Antibody Fv against a hemerythrin-like domain: mutation notes

The target is a hemerythrin-like domain-containing protein from a member of the Cyclobacteriaceae, and the stretch used here may be only one domain of it. Proteins of this family are typically bundles of helices, often with a metal site inside. The binder is an antibody Fv, a heavy and a light variable domain.

Target sequence: MDVFEILTELDRREEQIEIKLKKIIEANLNPFPGDRIHKAKLLLKLIYEFKKHIQADEFILAGMKLRDLEIEGLMILPESK
Starting binder sequence: VH: QVQLVQSGAEVKKPGSSVKVSCKASGGLIYFMAISWVRQAPGQGLEWMGWIKPIRDLSNYAQKFQGRVIITADESSNTAYMELNSLKSEDTAVYYCAKNGKRDKEDGRSNIFNALDIWGQGTMVTVSS VL: DIVLTQTPLSLPVSLGDQASISCRSSQSLPPYLPWEILHWYLQKPGQSPKLLIYKVSNRVSGVPDRFSGSGSGTDFTLKISRVEAEDLGVYFCSQANLVRYVTFGAGTKLELK

Backbone model:
Amino acid sequence: MDVFEILTELDRREEQIEIKLKKIIEANLNPFPGDRIHKAKLLLKLIYEFKKHIQADEFILAGMKLRDLEIEGLMILPESK
Amino acid sequence: QVQLVQSGAEVKKPGSSVKVSCKASGGLIYFMAISWVRQAPGQGLEWMGWIKPIRDLSNYAQKFQGRVIITADESSNTAYMELNSLKSEDTAVYYCAKNGKRDKEDGRSNIFNALDIWGQGTMVTVSS
Amino acid sequence: DIVLTQTPLSLPVSLGDQASISCRSSQSLPPYLPWEILHWYLQKPGQSPKLLIYKVSNRVSGVPDRFSGSGSGTDFTLKISRVEAEDLGVYFCSQANLVRYVTFGAGTKLELK
């Protein structure tokens, strides 16, 4: 999977996560869904940091952000063992 | 329909600071991305930075790092741009502008990373 | 950083003329997500800028079809097939990078001759 394909998938996931985050906040749920909100914001931050490293040609650091995303449960690479 | 209304014109002395407000209506600023852009008299447009409150994220153009602070206040539905250590070359009209979204919002559904709604501008004059 | 160079800086026209404005980027603008990210704004005298065309060729709702945008890579063009009085003003191209930092061209003033 090349960098363009990774960026395409991350952009799709970023949009989905932000839409869901907006809906959770607008729903004003009880009890307050703090864990879901914190998780969504963490994923969005990691995606932004990945893009920042790609923009700066820092590909090893970008790869570490993909690993961090995978640890948090966001799988981008197609292979699963 | 989203509208952005800015605070009035200001006259400042060199070395002082200015804080321009940008009040949103027709939508919640918490869910927007707001950029600040300035235009010196007779000159082009210069992007200063942006804020996206839902993501707790703000970033500034390198030229303005250390001098500009962009914030948002959810309760007043208002974004702010503060520029410190003013110089005469900071004399300009300051605009706030909203980034568009991929999804439909207010009839602008396919506008990505473009500035689709602009405030009326705030003239800031820096003179001794 | 990407630099956008607009030509011409001033474009005197008569009403009814065809007008063509060029925007050239210092680096090839690769297809970002989802695609080309070059936009065009019109600033009429005494007004705020307004988005005219987004993502190279897409007209904002209400923009007449006499406006067309085209280009790829480093070379982008805005064309007006028949200039009307309401089209006069300054046209800016812009782009945003992967982390949404924005740059603008210097502007092209479309004015009566």

Binder residues carry the prefix H: or L: for their chain, and target residues carry none. Numbers run sequentially along each chain, so they don't follow antibody numbering schemes. Every structure, contact and outcome on this page is computed by a model; none is a laboratory measurement, and whether any of these designs really binds is unknown.

The site is a helical surface of mixed character. L21, I25 and the nonpolar part of K22 form a greasy patch that H:F31 and H:I54 cover in the starting design. Acidic E14, E15 and E18 face the arginines H:R55 and H:R102, while basic K41 pairs with H:D56. Y48 sits under H:L57, H:N59 and L:V99. On the light-chain side, L:L98 rests on L7, I54 and Q55. The starting design is the first working design, and each mutant below is compared with the working design of the moment.

The mutant H:I54->D/H:D103->L is far inferior by the score, so the working design stays. H:I54, in CDR-H2, covers L21, K22 and I25; aspartate there only grazes L21 and K41. H:D103, in CDR-H3, sits near E15, a like charge, and leucine leaves just a faint touch. A charged aspartate is probably a poor match for a greasy patch, but the two mutations come together and their shares can't be separated.

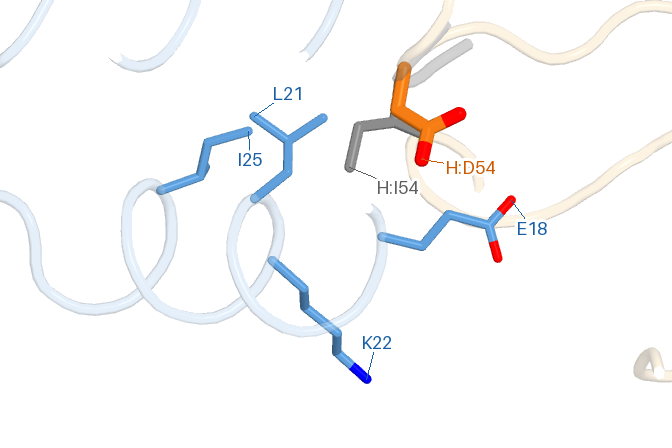
Close-up of H:I54->D with target residues E18, L21, K22 and I25; the old side chain is gray, the new one orange and the target blue. In every panel, a dashed line is a polar contact in that particular model; only those that persist from model to model count as bonds in the text.

For H:F31->W/H:D56->G, the predicted effect is negative, and neither mutation is kept. H:F31, in CDR-H1, lies against K22, I25 and E26; tryptophan keeps K22 and E26 but not I25. H:D56, in CDR-H2, has a salt bridge with K41, and glycine, with no side chain, can't replace it. The whole pose also shifts, so the loss can't be pinned on either position, though the missing charge pair is a plausible part of it.

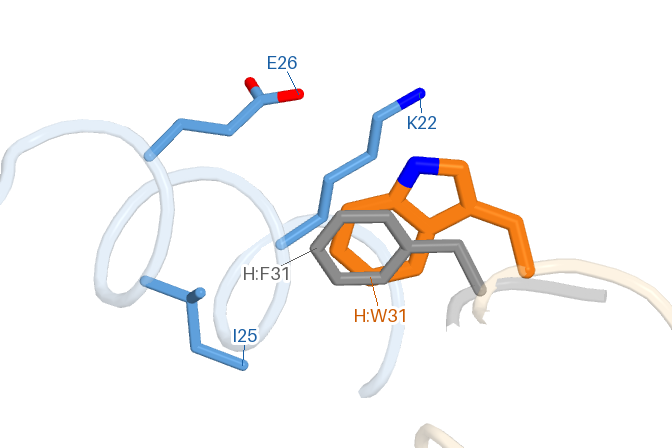
Close-up of H:F31->W with target residues K22, I25 and E26.

With H:I54->K/L:L98->S, the modelled interface deteriorates badly, and the working design is unchanged. H:I54 covers the L21, K22 and I25 patch, while L:L98, in CDR-L3, packs against L7, I54 and Q55 and hydrogen-bonds to Q55 through its backbone. The model finds no placement for this mutant that can be trusted, so its new contacts can't be read. Both mutations put a polar side chain where a nonpolar one sat, which may be the trouble, but nothing here separates them.

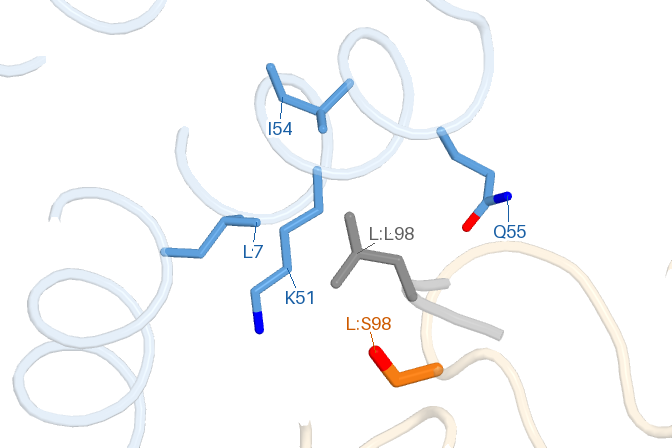
Close-up of L:L98->S, the variant laid onto the earlier design's pose, with target residues L7, K51, I54 and Q55.

The mutant L:L33->R comes out level with the working design, which is kept. L:L33, in CDR-L1, only brushes F4, and the arginine only brushes Q55. Nearby, L:Y32 now reaches V3 and L:W35 reaches L7. A side chain with so little contact on either side of the change probably has little to lose or gain.

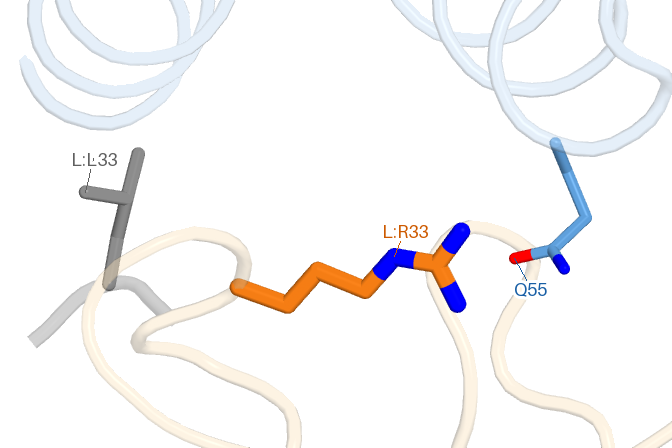
Close-up of L:L33->R, the old binder laid onto the new pose, with target residue Q55.

L:L98->T, on its own this time, is predicted to bind worse, and leucine stays. The threonine packs on K51 but gives up L7, I54 and Q55, along with the backbone hydrogen bond to Q55. On the heavy chain, H:Y30 trades its hydrogen bond with K41 for packing on I25, H:F31 lets go of I25, and H:W50 picks up Y48. The likely reason is that threonine is more polar than leucine and suits L7 and I54 less well.

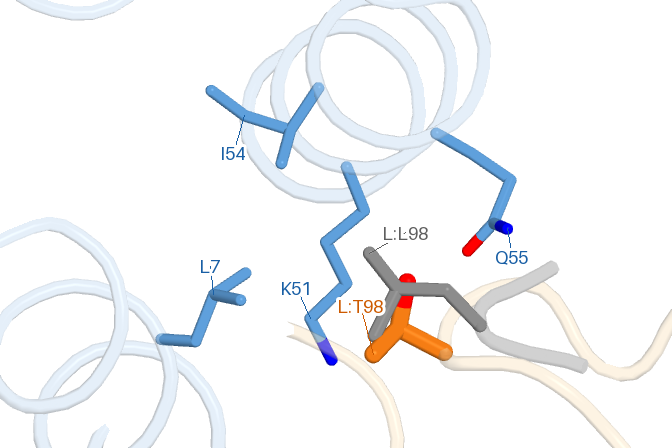
Close-up of L:L98->T with target residues L7, K51, I54 and Q55.

The mutant H:I54->M/H:K104->R is superior by the score and becomes the new working design. Methionine covers the same L21, K22 and I25 as isoleucine did. H:K104, in CDR-H3, has no lasting contact with the target, and the arginine just grazes E15 and I19. H:R55 also gains packing on E18. Methionine keeps the patch covered with a nonpolar side chain, but these contacts don't show which mutation brings the gain.

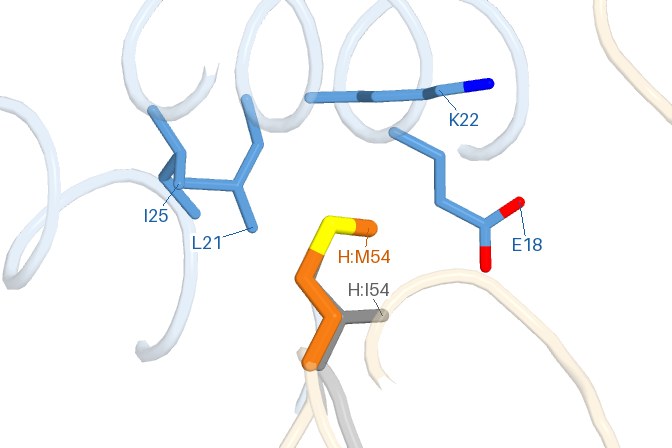
Close-up of H:I54->M with target residues E18, L21, K22 and I25.

For L:P30->L, the predicted effect is neutral, and proline stays. This CDR-L1 position has no lasting target contact with either residue. The one recorded difference is remote: H:N59 loses its hydrogen bond to Y48, at no visible cost. The position most likely sits too far from the target for this swap to matter.

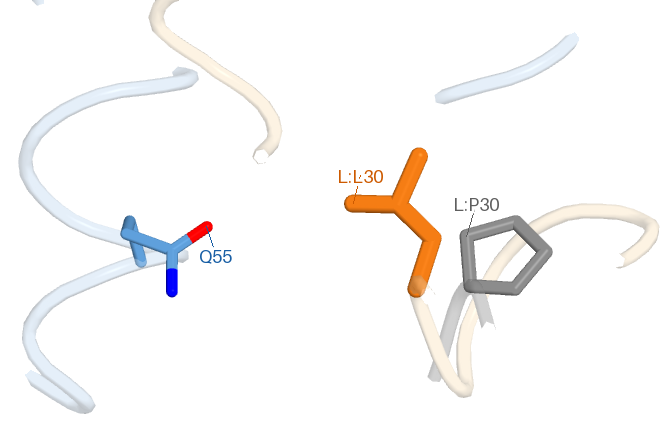
Close-up of L:P30->L with target residue Q55.

H:K101->R also leaves the score about where it was, and the mutation is not carried forward. H:K101, in CDR-H3, makes no steady contact. The arginine comes close to K22, which is positively charged too, and L:Y32 loses its packing on L7. Bringing two like charges together offers no obvious benefit, which fits the flat result.

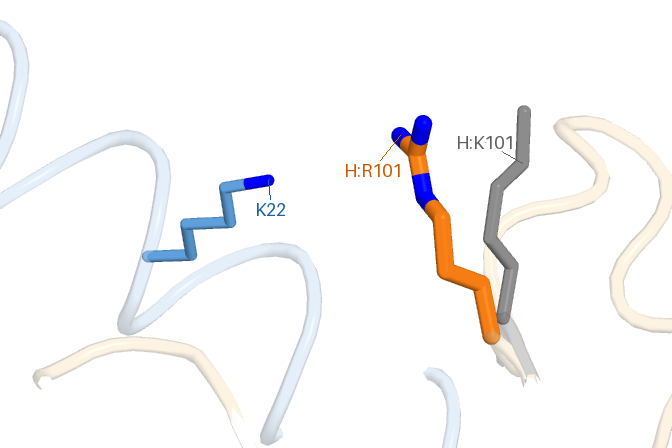
Close-up of H:K101->R with target residue K22.

The mutant H:S58->E is on a par with the working design, which stays in place. Although this CDR-H2 position lies between two residues that touch the target, neither serine nor glutamate makes a lasting contact there. Even a new negative charge seems to have no partner within reach.

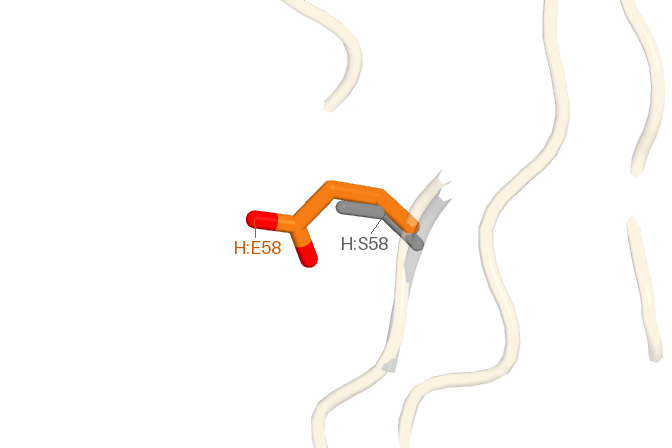
Close-up of H:S58->E, with no target residue close enough to be drawn.

With L:P31->L, the modelled interface improves, and the mutation joins the working design. L:P31, in CDR-L1, has no steady contact in the current pose, and leucine adds only a light touch on F4 and Q55. More changes around it: L:L33 packs on L7, L:W35 hydrogen-bonds to D11, and H:R55 packs on E14, while L:L98 gives up Q55. The gain may therefore come more from the neighbours than from the leucine itself, though the contacts can't prove it.

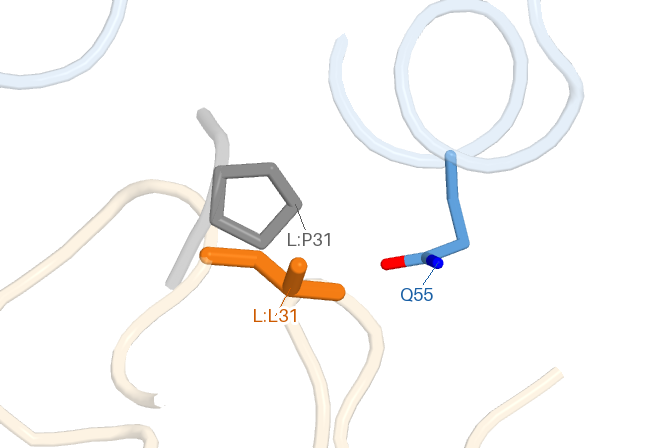
Close-up of L:P31->L with target residue Q55.

H:L57->I makes no real difference by the score, and leucine is retained. Both residues pack on Y48 from CDR-H2. L:R100 loses its salt bridge with E14 and also its uneasy closeness to K51, another positive charge. Leucine and isoleucine are alike in size and greasiness, which probably explains the even result.

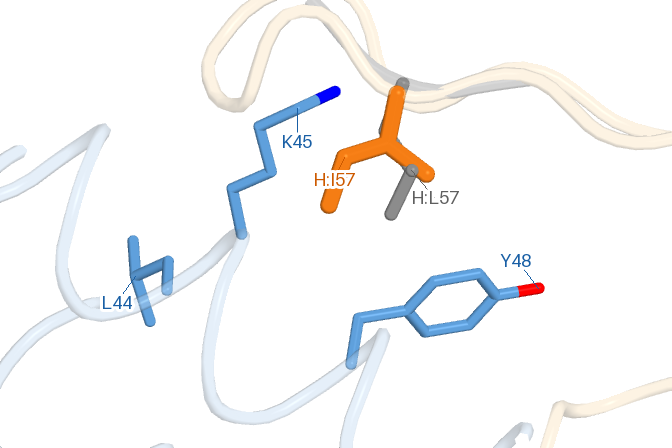
Close-up of H:L57->I with target residues L44, K45 and Y48.

L:Y32->W is predicted to bind worse, so tyrosine stays. L:Y32, in CDR-L1, packs on F4, L7 and I54, and tryptophan holds on to F4 alone. L:L33 also loses L7 and D11, and H:R55 loses its packing on E14, while L:L98 regains Q55. Tryptophan is aromatic too, so its greater bulk is the likelier problem.

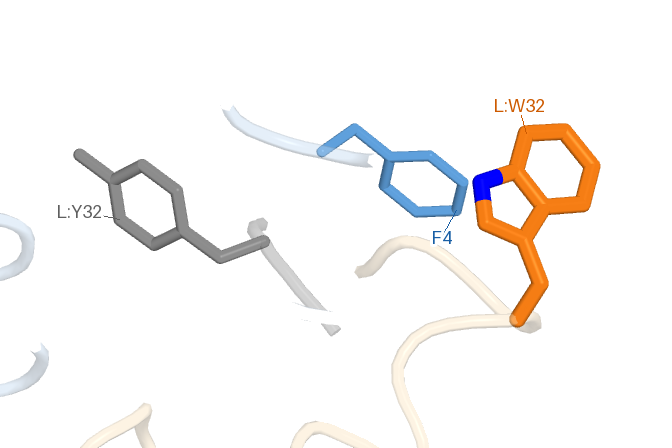
Close-up of L:Y32->W, the old binder laid onto the new pose, with target residue F4.

The mutant H:R55->K scores about the same as the working design, which keeps its arginine. H:R55, in CDR-H2, has salt bridges with E14 and E18, packs on both and on L44, and hydrogen-bonds to the backbone of L44. Lysine keeps both salt bridges and the packing on E18 and L44, but not that hydrogen bond. The retained positive charge probably makes up for the rest.

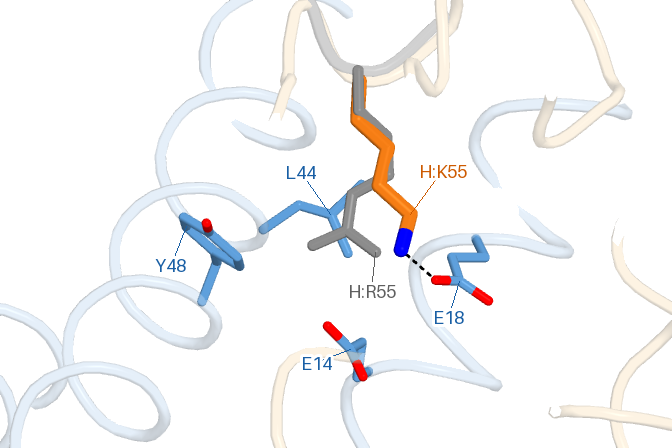
Close-up of H:R55->K with target residues E14, E18, L44 and Y48.

The mutant H:R55->K/H:D56->H is far inferior by the score, and the working design stands. Lysine again has its salt bridges with E14 and E18, but histidine at position 56 has no steady contact, so the salt bridge with K41 is gone. Since H:R55->K alone is neutral, suspicion falls on H:D56->H, whether by itself or in combination with the lysine. The loss of a negative charge facing K41 fits that reading.

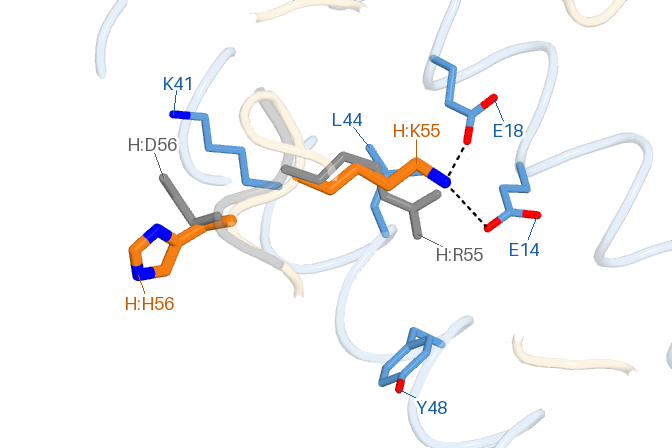
Close-up of H:R55->K/H:D56->H with target residues E14, E18, K41, L44 and Y48.

For H:R102->K, the predicted effect is negative, and arginine is kept. In the working design H:R102, in CDR-H3, has salt bridges with D11, E14 and E15, packs on E15 and hydrogen-bonds to the backbone of D11, despite sitting near the like charge of K51. Lysine has no steady contact at all. Because lysine is also positive, charge alone evidently isn't enough here; the lost contacts are the likely cost.

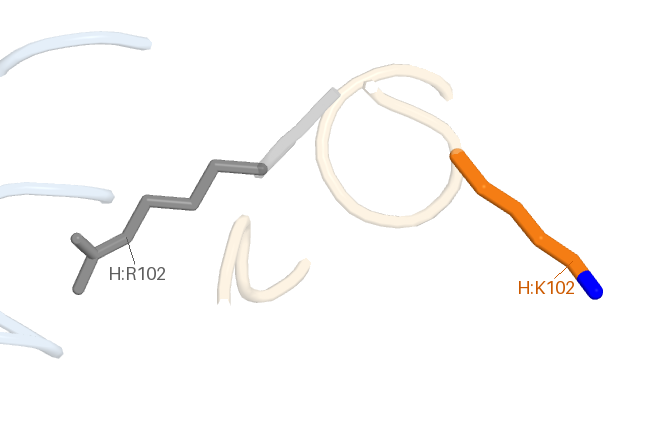
Close-up of H:R102->K, the old binder laid onto the new pose, with no target residue close enough to be drawn.

H:R104->S brings no clear change in the score, and the arginine remains. H:R104 has a salt bridge with E15, while serine merely skims that residue. Losing a charge pair might be expected to hurt, but H:R102 also pairs with E15 and may cover for it.

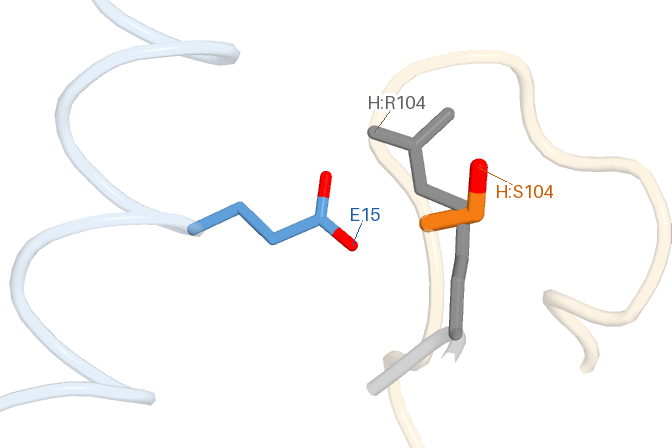
Close-up of H:R104->S, the old binder laid onto the new pose, with target residue E15.

The mutant H:R55->N/L:L98->A matches the working design without surpassing it, and is not adopted. Asparagine replaces the salt bridges with a hydrogen bond to E18 and still packs on L44. Alanine packs on K51 but drops L7, I54 and the backbone hydrogen bond to Q55. Elsewhere H:W50 hydrogen-bonds to Y48, H:D56 packs on K41, H:L57 reaches K45, and L:R100 loses its salt bridge with E14. These gains may offset the losses, but the contacts don't settle it.

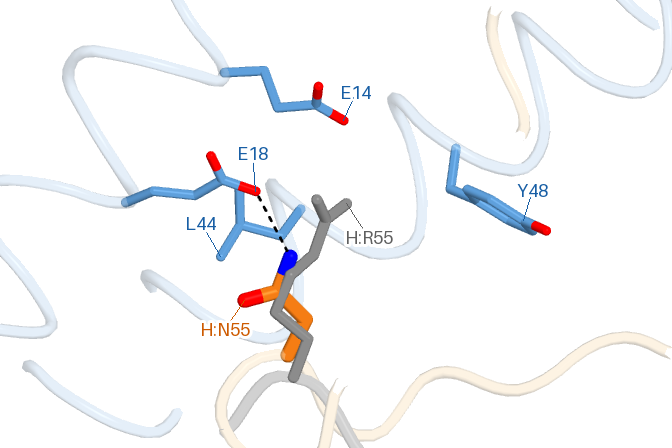
Close-up of H:R55->N with target residues E14, E18, L44 and Y48.

The best design overall is thus the starting Fv with H:I54->M, H:K104->R and L:P31->L. It is far superior to the start by the score, and its modelled interface is a confident one.

Final binder sequence: VH: QVQLVQSGAEVKKPGSSVKVSCKASGGLIYFMAISWVRQAPGQGLEWMGWIKPMRDLSNYAQKFQGRVIITADESSNTAYMELNSLKSEDTAVYYCAKNGKRDREDGRSNIFNALDIWGQGTMVTVSS VL: DIVLTQTPLSLPVSLGDQASISCRSSQSLPLYLPWEILHWYLQKPGQSPKLLIYKVSNRVSGVPDRFSGSGSGTDFTLKISRVEAEDLGVYFCSQANLVRYVTFGAGTKLELK

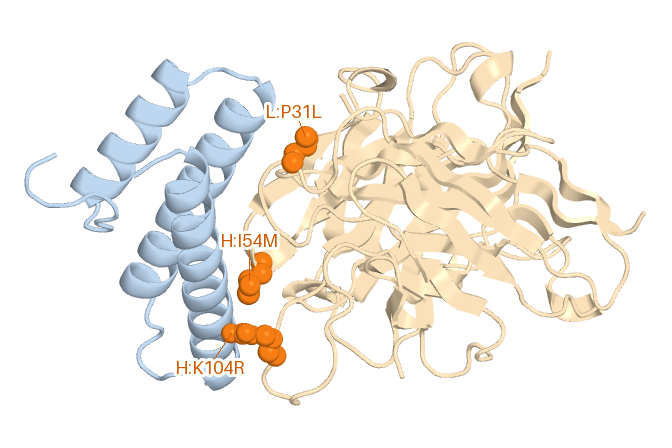
The whole final complex, with the target pale blue, the binder pale orange and the side chains that differ from the start shown as orange spheres.

What this target wants, as far as the predictions go, is a greasy centre framed by well-placed charges. At H:54, over L21, K22 and I25, they favor a nonpolar side chain: methionine sits in the best design, while both mutants with a charged residue there fare far worse, each alongside a second mutation. H:F31 shares that patch, and its one replacement, tryptophan, is tested only together with the loss of H:D56.

Around the patch, charge should answer charge. The predictions favor an aspartate at H:56 to meet K41, since both mutants lacking it do worse, though never as single mutations. They favor arginine specifically at H:102, facing D11, E14 and E15. H:55 is more forgiving: lysine is neutral alone, and asparagine is tolerated alongside L:L98->A. The arginine at H:104 looks dispensable in the final design.

On the light chain, the predictions favor tyrosine over tryptophan at L:32, against F4, L7 and I54, and leucine over proline at L:31. At L:98 leucine is the safe choice, since threonine is worse; alanine passes, but only paired with H:R55->N. At H:57, over Y48, leucine and isoleucine serve equally well.

The things to avoid are charges on the greasy patch, the loss of the partner to K41, and extra bulk at L:32. Mutations at L:30, H:58 and H:101, which have no steady contact to begin with, are predicted to change little.